A helical minibinder against a plant UBC core domain protein

The target is a UBC core domain-containing protein from a flowering plant (Mesangiospermae), possibly just one domain of it: MGSEGSSVVVPRNFRLLQELERGEKGIGDGTVSYGMDDADDIYMQSWTGTIIGPPGTVHEGRIHQLKLFCGKDYPDNPPSVRFQTRINMTCVNQETGAVEPHLFPMLANWKREHTMEDVLIQLKREMMSPQNRKLTQPPEGNEEARVDQKGLVVRCCIV

The starting binder has 64 residues: LKFVDENKQEIIRLAQKFYGVTEEEAERLVDEVLEEYKGFSEDNIDEVMERLAKGFKEARKRKQ

A model of the two together, with the target as the first chain:
């Protein structure tokens, strides 16, 4: 009280450990999830997320994997987010899979209080938006089947 | 370092969970780092926390 307001700033790796623990305990109805890629990375930069396509949309029945990268400036700066599975959404560059910050307000107007969970939940909400819920999707084709043969489905689909 | 002092129990709990150290090892390492960084400002908190993470990773389940 007698001076400029001060706020307690949670250090980067403590914040990331809190996020790691929350992701392990399970989030909401289980349709979004994330986890750290490398247990030996003390900087906790590389993460994998999963979004189950919402019912009532063209995304239904699809399981999407994303990479999230938390740079050294996270959480002051947002993570970089890239879909690894094929998806057509207005905020996603179809060639690279990148979620374009200028097309996704949470990343464009990032606040340090936002989390990777918040990003995944908002991306799922975008799948349900009028612009995206009926947007023609690229073929899953052999991508799911071939990824299965390489072991991806074994880990990401079932608890 | 005020953050570490105020959150010592939580840091120890997370260290046990994610680094596999014992409660005693985690507490000792936290106390060591607090002593080593005595006088550092909160502006250096990320550096301090990185040192803790390295210490926890090295200490793992070594102690008997």
């Amino acid at each position: 009280m007698g001076s400029e307001g001060s706020s307690v700033v949670v250090p980067r790796n403590f914040r990331l450990l809190q996020e790691l623990e929350r992701g392990e305990k399970g989030i909401g109805d289980g349709t979004v999830s994330y986890g750290m890629d490398d247990a030996d990375d003390i900087y906790m930069q590389s993460w994998t997320g999963t979004i189950i396509g919402p019912p009532g949309t063209v995304h239904e029945g699809r399981i999407h994997q994303l990479k999230l990268f938390c740079g050294k400036d996270y959480p002051d700066n947002p993570p970089s987010v890239r879909f690894q599975t094929r998806i057509n959404m207005t905020c996603v560059n179809q060639e690279t899979g990148a979620v374009e910050p200028h097309l996704f307000p949470m990343l464009a107007n990032w606040k340090r209080e936002h989390t990777m969970e918040d990003v995944l939940i908002q991306l799922k909400r975008e799948m349900m938006s009028p612009q995206n819920r009926k947007l023609t999707q690229p073929p899953e084709g052999n991508e799911e089947a071939r990824v299965d043969q390489k072991g991806l489905v074994v880990r990401c689909c079932i608890v | 370092l005020k953050f570490v002092d105020e959150n010592k129990q939580e840091i120890i709990r997370l260290a046990q969970k994610f680094y596999g150290v014992t409660e005693e090892e985690a507490e000792r390492l936290v106390d060591e780092v607090l002593e080593e960084y005595k006088g550092f400002s909160e502006d250096n908190i990320d550096e301090v926390m990185e040192r803790l993470a390295k210490g926890f990773k090295e200490a793992r389940k070594r102690k008997q």

The site is a helical face of the target, from Arg12 to Glu24, flanked by loops at Val8 to Pro11 and Ala39 to Met44. The binder's first helix lays Phe3, Ile11, Leu14 and Phe18 along a hydrophobic strip made of target Val10, Pro11, Phe14, Leu17 and Leu20, while its Arg13 and Lys17 meet the acidic edge at target Glu21 and Glu24. Its third helix runs from target Pro11 to the loop bearing Asp40, Ile42 and Tyr43. All structures and binding effects described here are computed, not measured.

R28E gives a poorer predicted binder. Neither side chain, on the binder's second helix, makes lasting contact with the target, and binder Arg60 actually gains a salt bridge to target Asp40. The contacts do not explain the decline, and the starting sequence remains the working design.

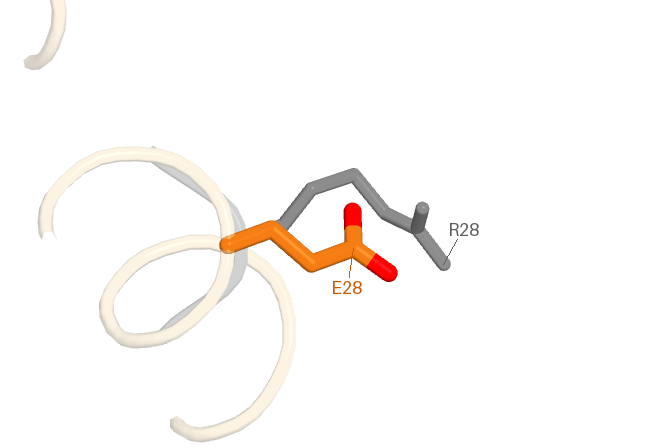
R28E, with no target residue close enough to draw; in the close-ups, old side chains are gray, new ones orange and target residues blue. Throughout, dashed lines are the polar contacts of just the one model drawn; the text counts only contacts that most of the models share.

With I11M+E50K+K57W, predicted affinity falls sharply. Binder Met11 and Lys50 keep their predecessors' partners, target Phe14 and Tyr43, while Trp57 trades a hydrogen bond to the target's Asp40 backbone for packing against Asp40 and Ile42. The binder shifts, picking up contacts with target Val9 and Gln18 but pulling its Phe3 off target Val10 and Phe14, and its Glu10 off Phe14. That loosened hold on the strip may be the cost.

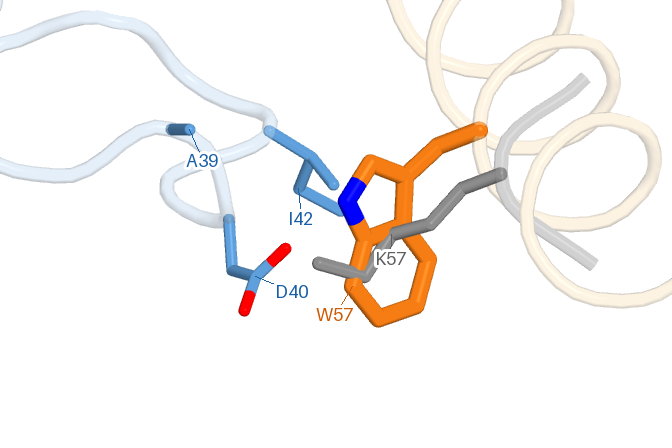
K57W beside target Ala39, Asp40 and Ile42.

Y19F is predicted to be tolerated, with no real gain, and is not kept. Either ring, on the binder's first helix, only grazes target Leu17, so the hydroxyl seems to matter little.

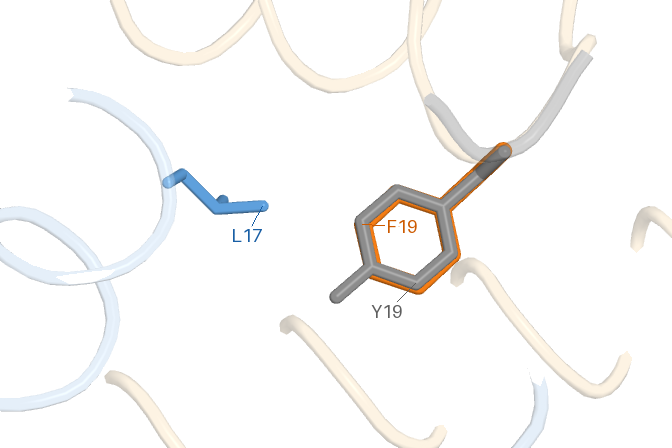
Y19F beside target Leu17.

E10M+R13H+K54R is predicted to bind far more weakly. Binder Met10 still lies against target Phe14 and removes a negative charge near target Glu21, and Arg54 touches target Ile42 as the lysine did. Binder His13, however, offers Glu21 only a hydrogen bond where arginine made a salt bridge. Losing that charge pair is a plausible cause, though it is not tested alone.

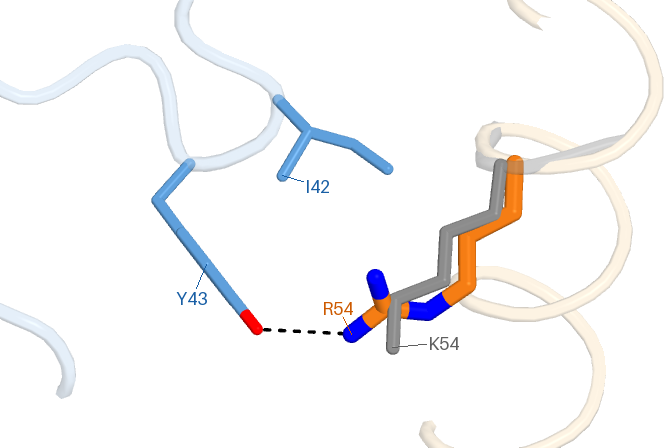
K54R beside target Ile42 and Tyr43.

R13W+F18I+I45A is expected to be a much weaker binder, and it finds no reliable placement on the target. It removes the charge facing target Glu21, shrinks the ring that spanned target Leu17, Leu20, Glu21 and Glu24, and trims the side chain over target Pro11. The blame cannot be divided among them.

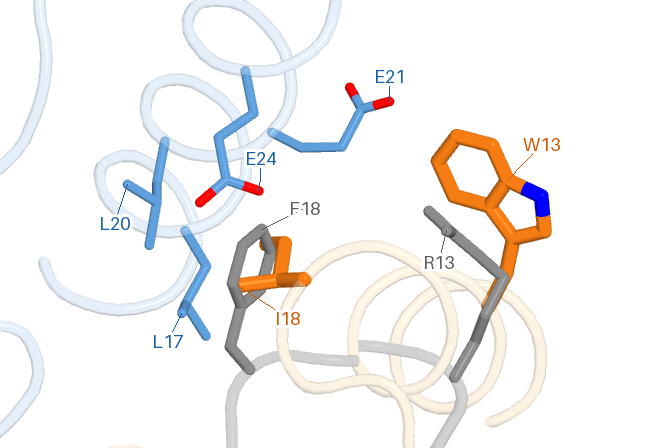
F18I and R13W with target Leu17, Leu20, Glu21 and Glu24.

L14G+K17Q+R60S is predicted to be severely damaging, again leaving the binding mode uncertain. Glycine strips away the side chain covering target Phe14 and Leu17 and is a poor helix former, while glutamine cannot replace the lysine's salt bridges to target Glu21 and Glu24. Binder Arg60 has no stable partner in the working design, so the first-helix changes are the likelier culprits.

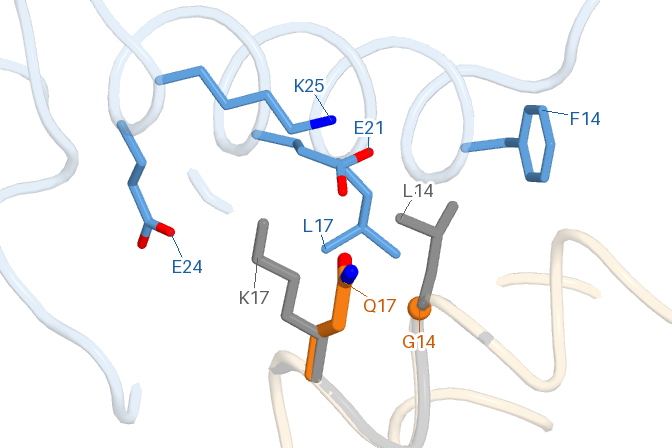
L14G and K17Q, overlaid on the earlier design's pose, with target Phe14, Leu17, Glu21, Glu24 and Lys25.

Predicted affinity also falls steeply for L14R+F18Q+E50D, which has no convincing docked position. Binder Leu14 and Phe18 both covered target Leu17, and charged or polar replacements would be expensive to bury there. The third change shortens the side chain that rested on target Tyr43.

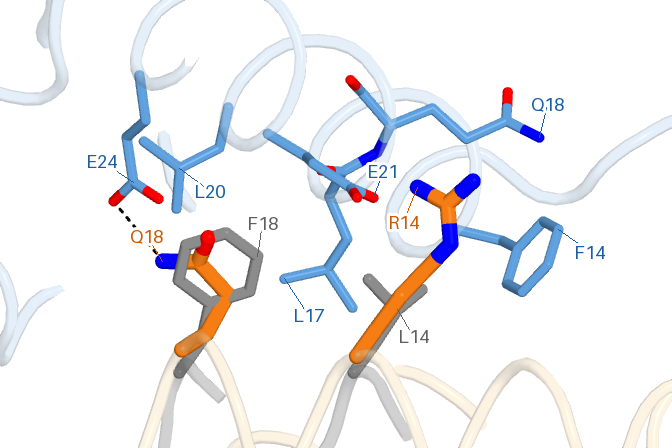
F18Q and L14R with target Phe14, Leu17, Gln18, Leu20, Glu21 and Glu24.

K57E is predicted to bind more tightly and becomes the working design. The third-helix lysine had hydrogen-bonded to the backbone of target Asp40; the glutamate leans on target Ile42 and sits close to Asp40 despite their like charges. Binder Arg60 now forms a salt bridge with Asp40, perhaps because the lysine no longer competes for it. The same bridge appeared with R28E, though, so it does not guarantee a gain.

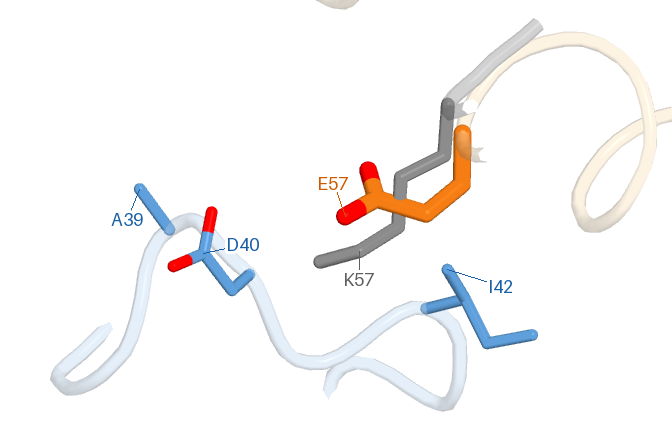
K57E beside target Ala39, Asp40 and Ile42.

L14I+F18M+A53G is a far poorer predicted binder, with no trustworthy model of the complex. Both first-helix changes stay hydrophobic, which suggests that the surface around target Phe14, Leu17 and Leu20 is sensitive to shape. But binder Ala53, which only brushed target Asn13, also becomes glycine, and that could loosen the third helix.

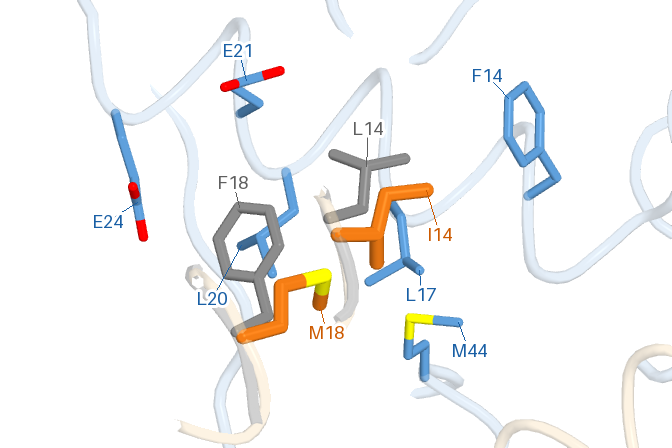
F18M and L14I, overlaid on the earlier design's pose, with target Phe14, Leu17, Leu20, Glu21, Glu24 and Met44.

F3Y+E10V+K17W is predicted to bind much more weakly and cannot be placed with confidence. Binder Phe3 nestles among target Val8, Val10, Pro11 and Phe14, a nonpolar setting for an added hydroxyl. Valine puts a branched side chain where glutamate lay against target Phe14, and tryptophan gives up the salt bridges to target Glu21 and Glu24. Any of these could contribute.

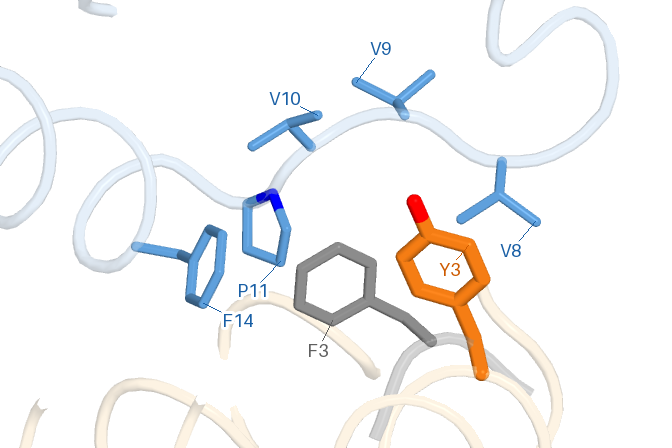
F3Y, overlaid on the earlier design's pose, with target Val8, Val9, Val10, Pro11 and Phe14.

For E10Q+L14V+R60M, predicted affinity drops a long way, and the binder's position is again unresolved. Glutamine should ease repulsion from target Glu21, but valine has less reach than leucine toward target Phe14 and Leu17, and methionine forfeits the recently gained salt bridge to target Asp40.

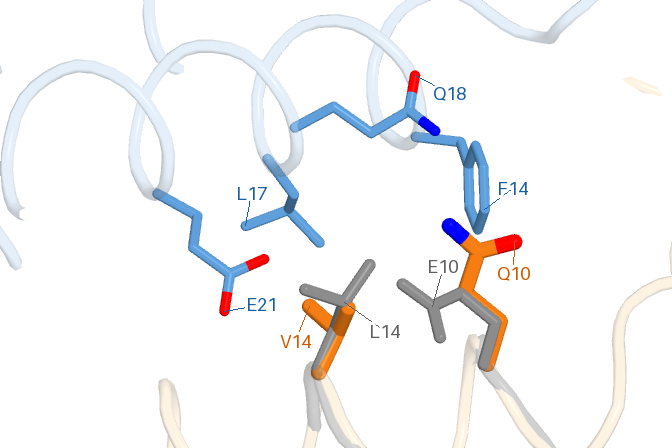
L14V and E10Q, overlaid on the earlier design's pose, with target Phe14, Leu17, Gln18 and Glu21.

V4I+L29V+E57I is predicted to be advantageous, and all three changes are carried forward. Binder positions 4 and 29 stay clear of the target, while Ile57 rests against target Asp40 without the glutamate's like charge. Along the third helix, Ala53 now meets target Ile42, Glu50 meets target Tyr43, and Met49 swaps its backbone hydrogen bond with target Asn13 for packing. Relief of repulsion is a reasonable explanation, but the other two changes may help through the binder's own fold.

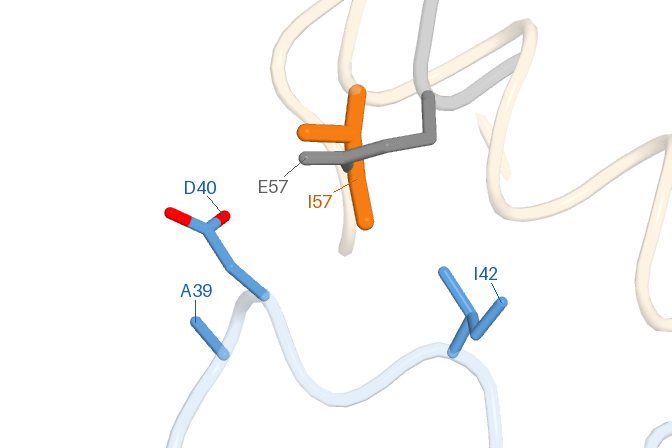
E57I beside target Ala39, Asp40 and Ile42.

K2E leaves predicted affinity essentially unchanged and is set aside. Neither charge, at the start of the binder's first helix, engages the target steadily.

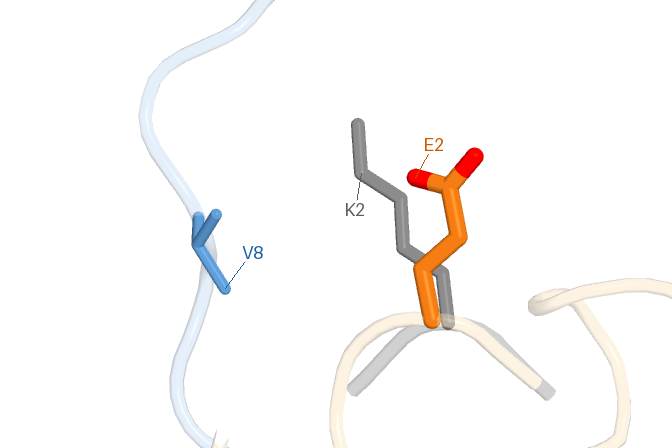
K2E with target Val8.

R13E+E42D+E50F is expected to be a far weaker binder. Binder Glu13 loses arginine's salt bridge to target Glu21, Lys17 lets go of target Glu24, and Met49 comes off target Pro11. Binder Phe50 reaches target Asn13 as well as Tyr43, and Asp42 skims target Val8, but these do not compensate. Reversing a charge beside the target's acidic edge is the leading suspect.

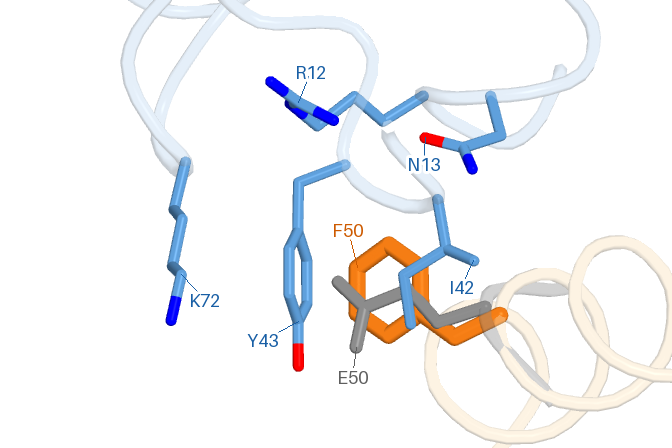
E50F among target Arg12, Asn13, Ile42, Tyr43 and Lys72.

Q9R+I45A+A59V is a better predicted binder and takes over as the working design. Binder positions 9 and 59 have no persistent target contact before or after. Binder Ala45 still touches target Pro11, and Arg60 adds a hydrogen bond to the backbone of target Ala39. The smaller side chain may let the third helix settle differently, although no change is isolated. I45A is evidently acceptable here, which points to R13W and F18I in the earlier variant that contained it.

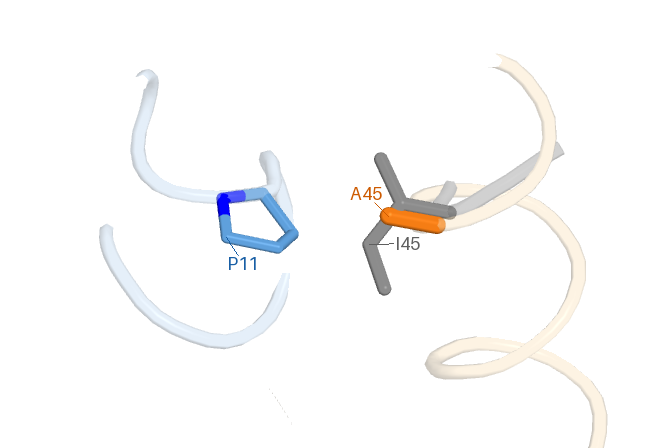
I45A beside target Pro11.

With D5E+A45M+A53M, predicted affinity falls, so the working design stands. Binder position 5 stays out of contact, Met45 keeps target Pro11, and Met53 extends beyond target Ile42 to Leu17 and Met44. Meanwhile binder Phe18 loses target Leu17, and binder Glu50 loses a salt bridge to target Lys72. The added bulk seems to displace existing contacts.

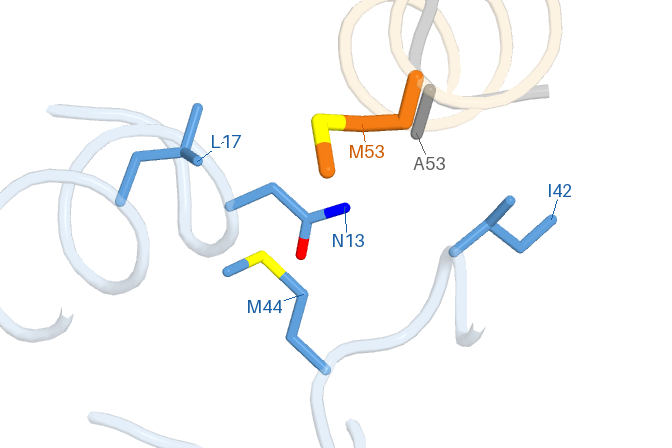
A53M among target Asn13, Leu17, Ile42 and Met44.

The best design overall carries V4I+Q9R+L29V+I45A+K57I+A59V relative to the start. It is predicted to bind far more tightly, with a confidently modelled interface.

Its sequence is: LKFIDENKREIIRLAQKFYGVTEEEAERVVDEVLEEYKGFSEDNADEVMERLAKGFIEVRKRKQ

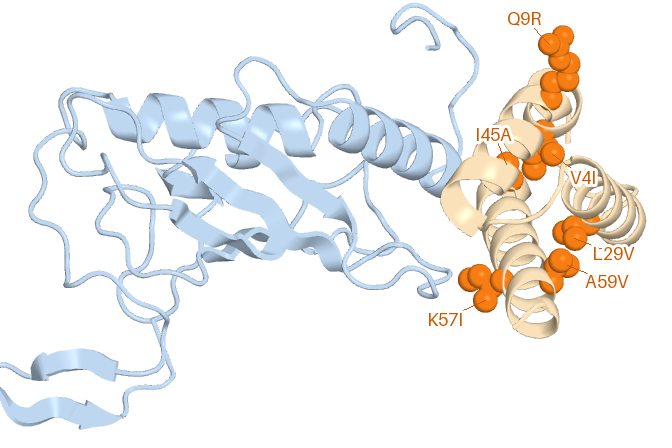
The final complex, with the target pale blue, the binder pale orange and side chains that differ from the start as orange spheres.

The predictions favor a well-fitted hydrophobic first helix: binder Phe3 against target Val8 to Pro11, Ile11 and Leu14 on target Phe14, and Phe18 over target Leu17 and Leu20. They also favor positive charge at binder 13 and 17, facing target Glu21 and Glu24. Every variant altering these positions is predicted to be much weaker, as is every one altering binder Glu10, but all carry several changes, so the evidence for each residue is indirect.

On the third helix, the favored arrangement has small residues at binder 45 and 53, Met49 over target Pro11 and Phe14, Asp46 bonded to the target's Arg12 backbone, and Glu50 by target Tyr43 and Lys72. Target Asp40 is met by an uncharged Ile57, with salt bridges from binder Arg60 and Lys61. The things to avoid appear to be polar, smaller or reshaped side chains at binder 14 and 18, loss of positive charge along the acidic edge, and extra bulk crowding target Leu17 and Ile42.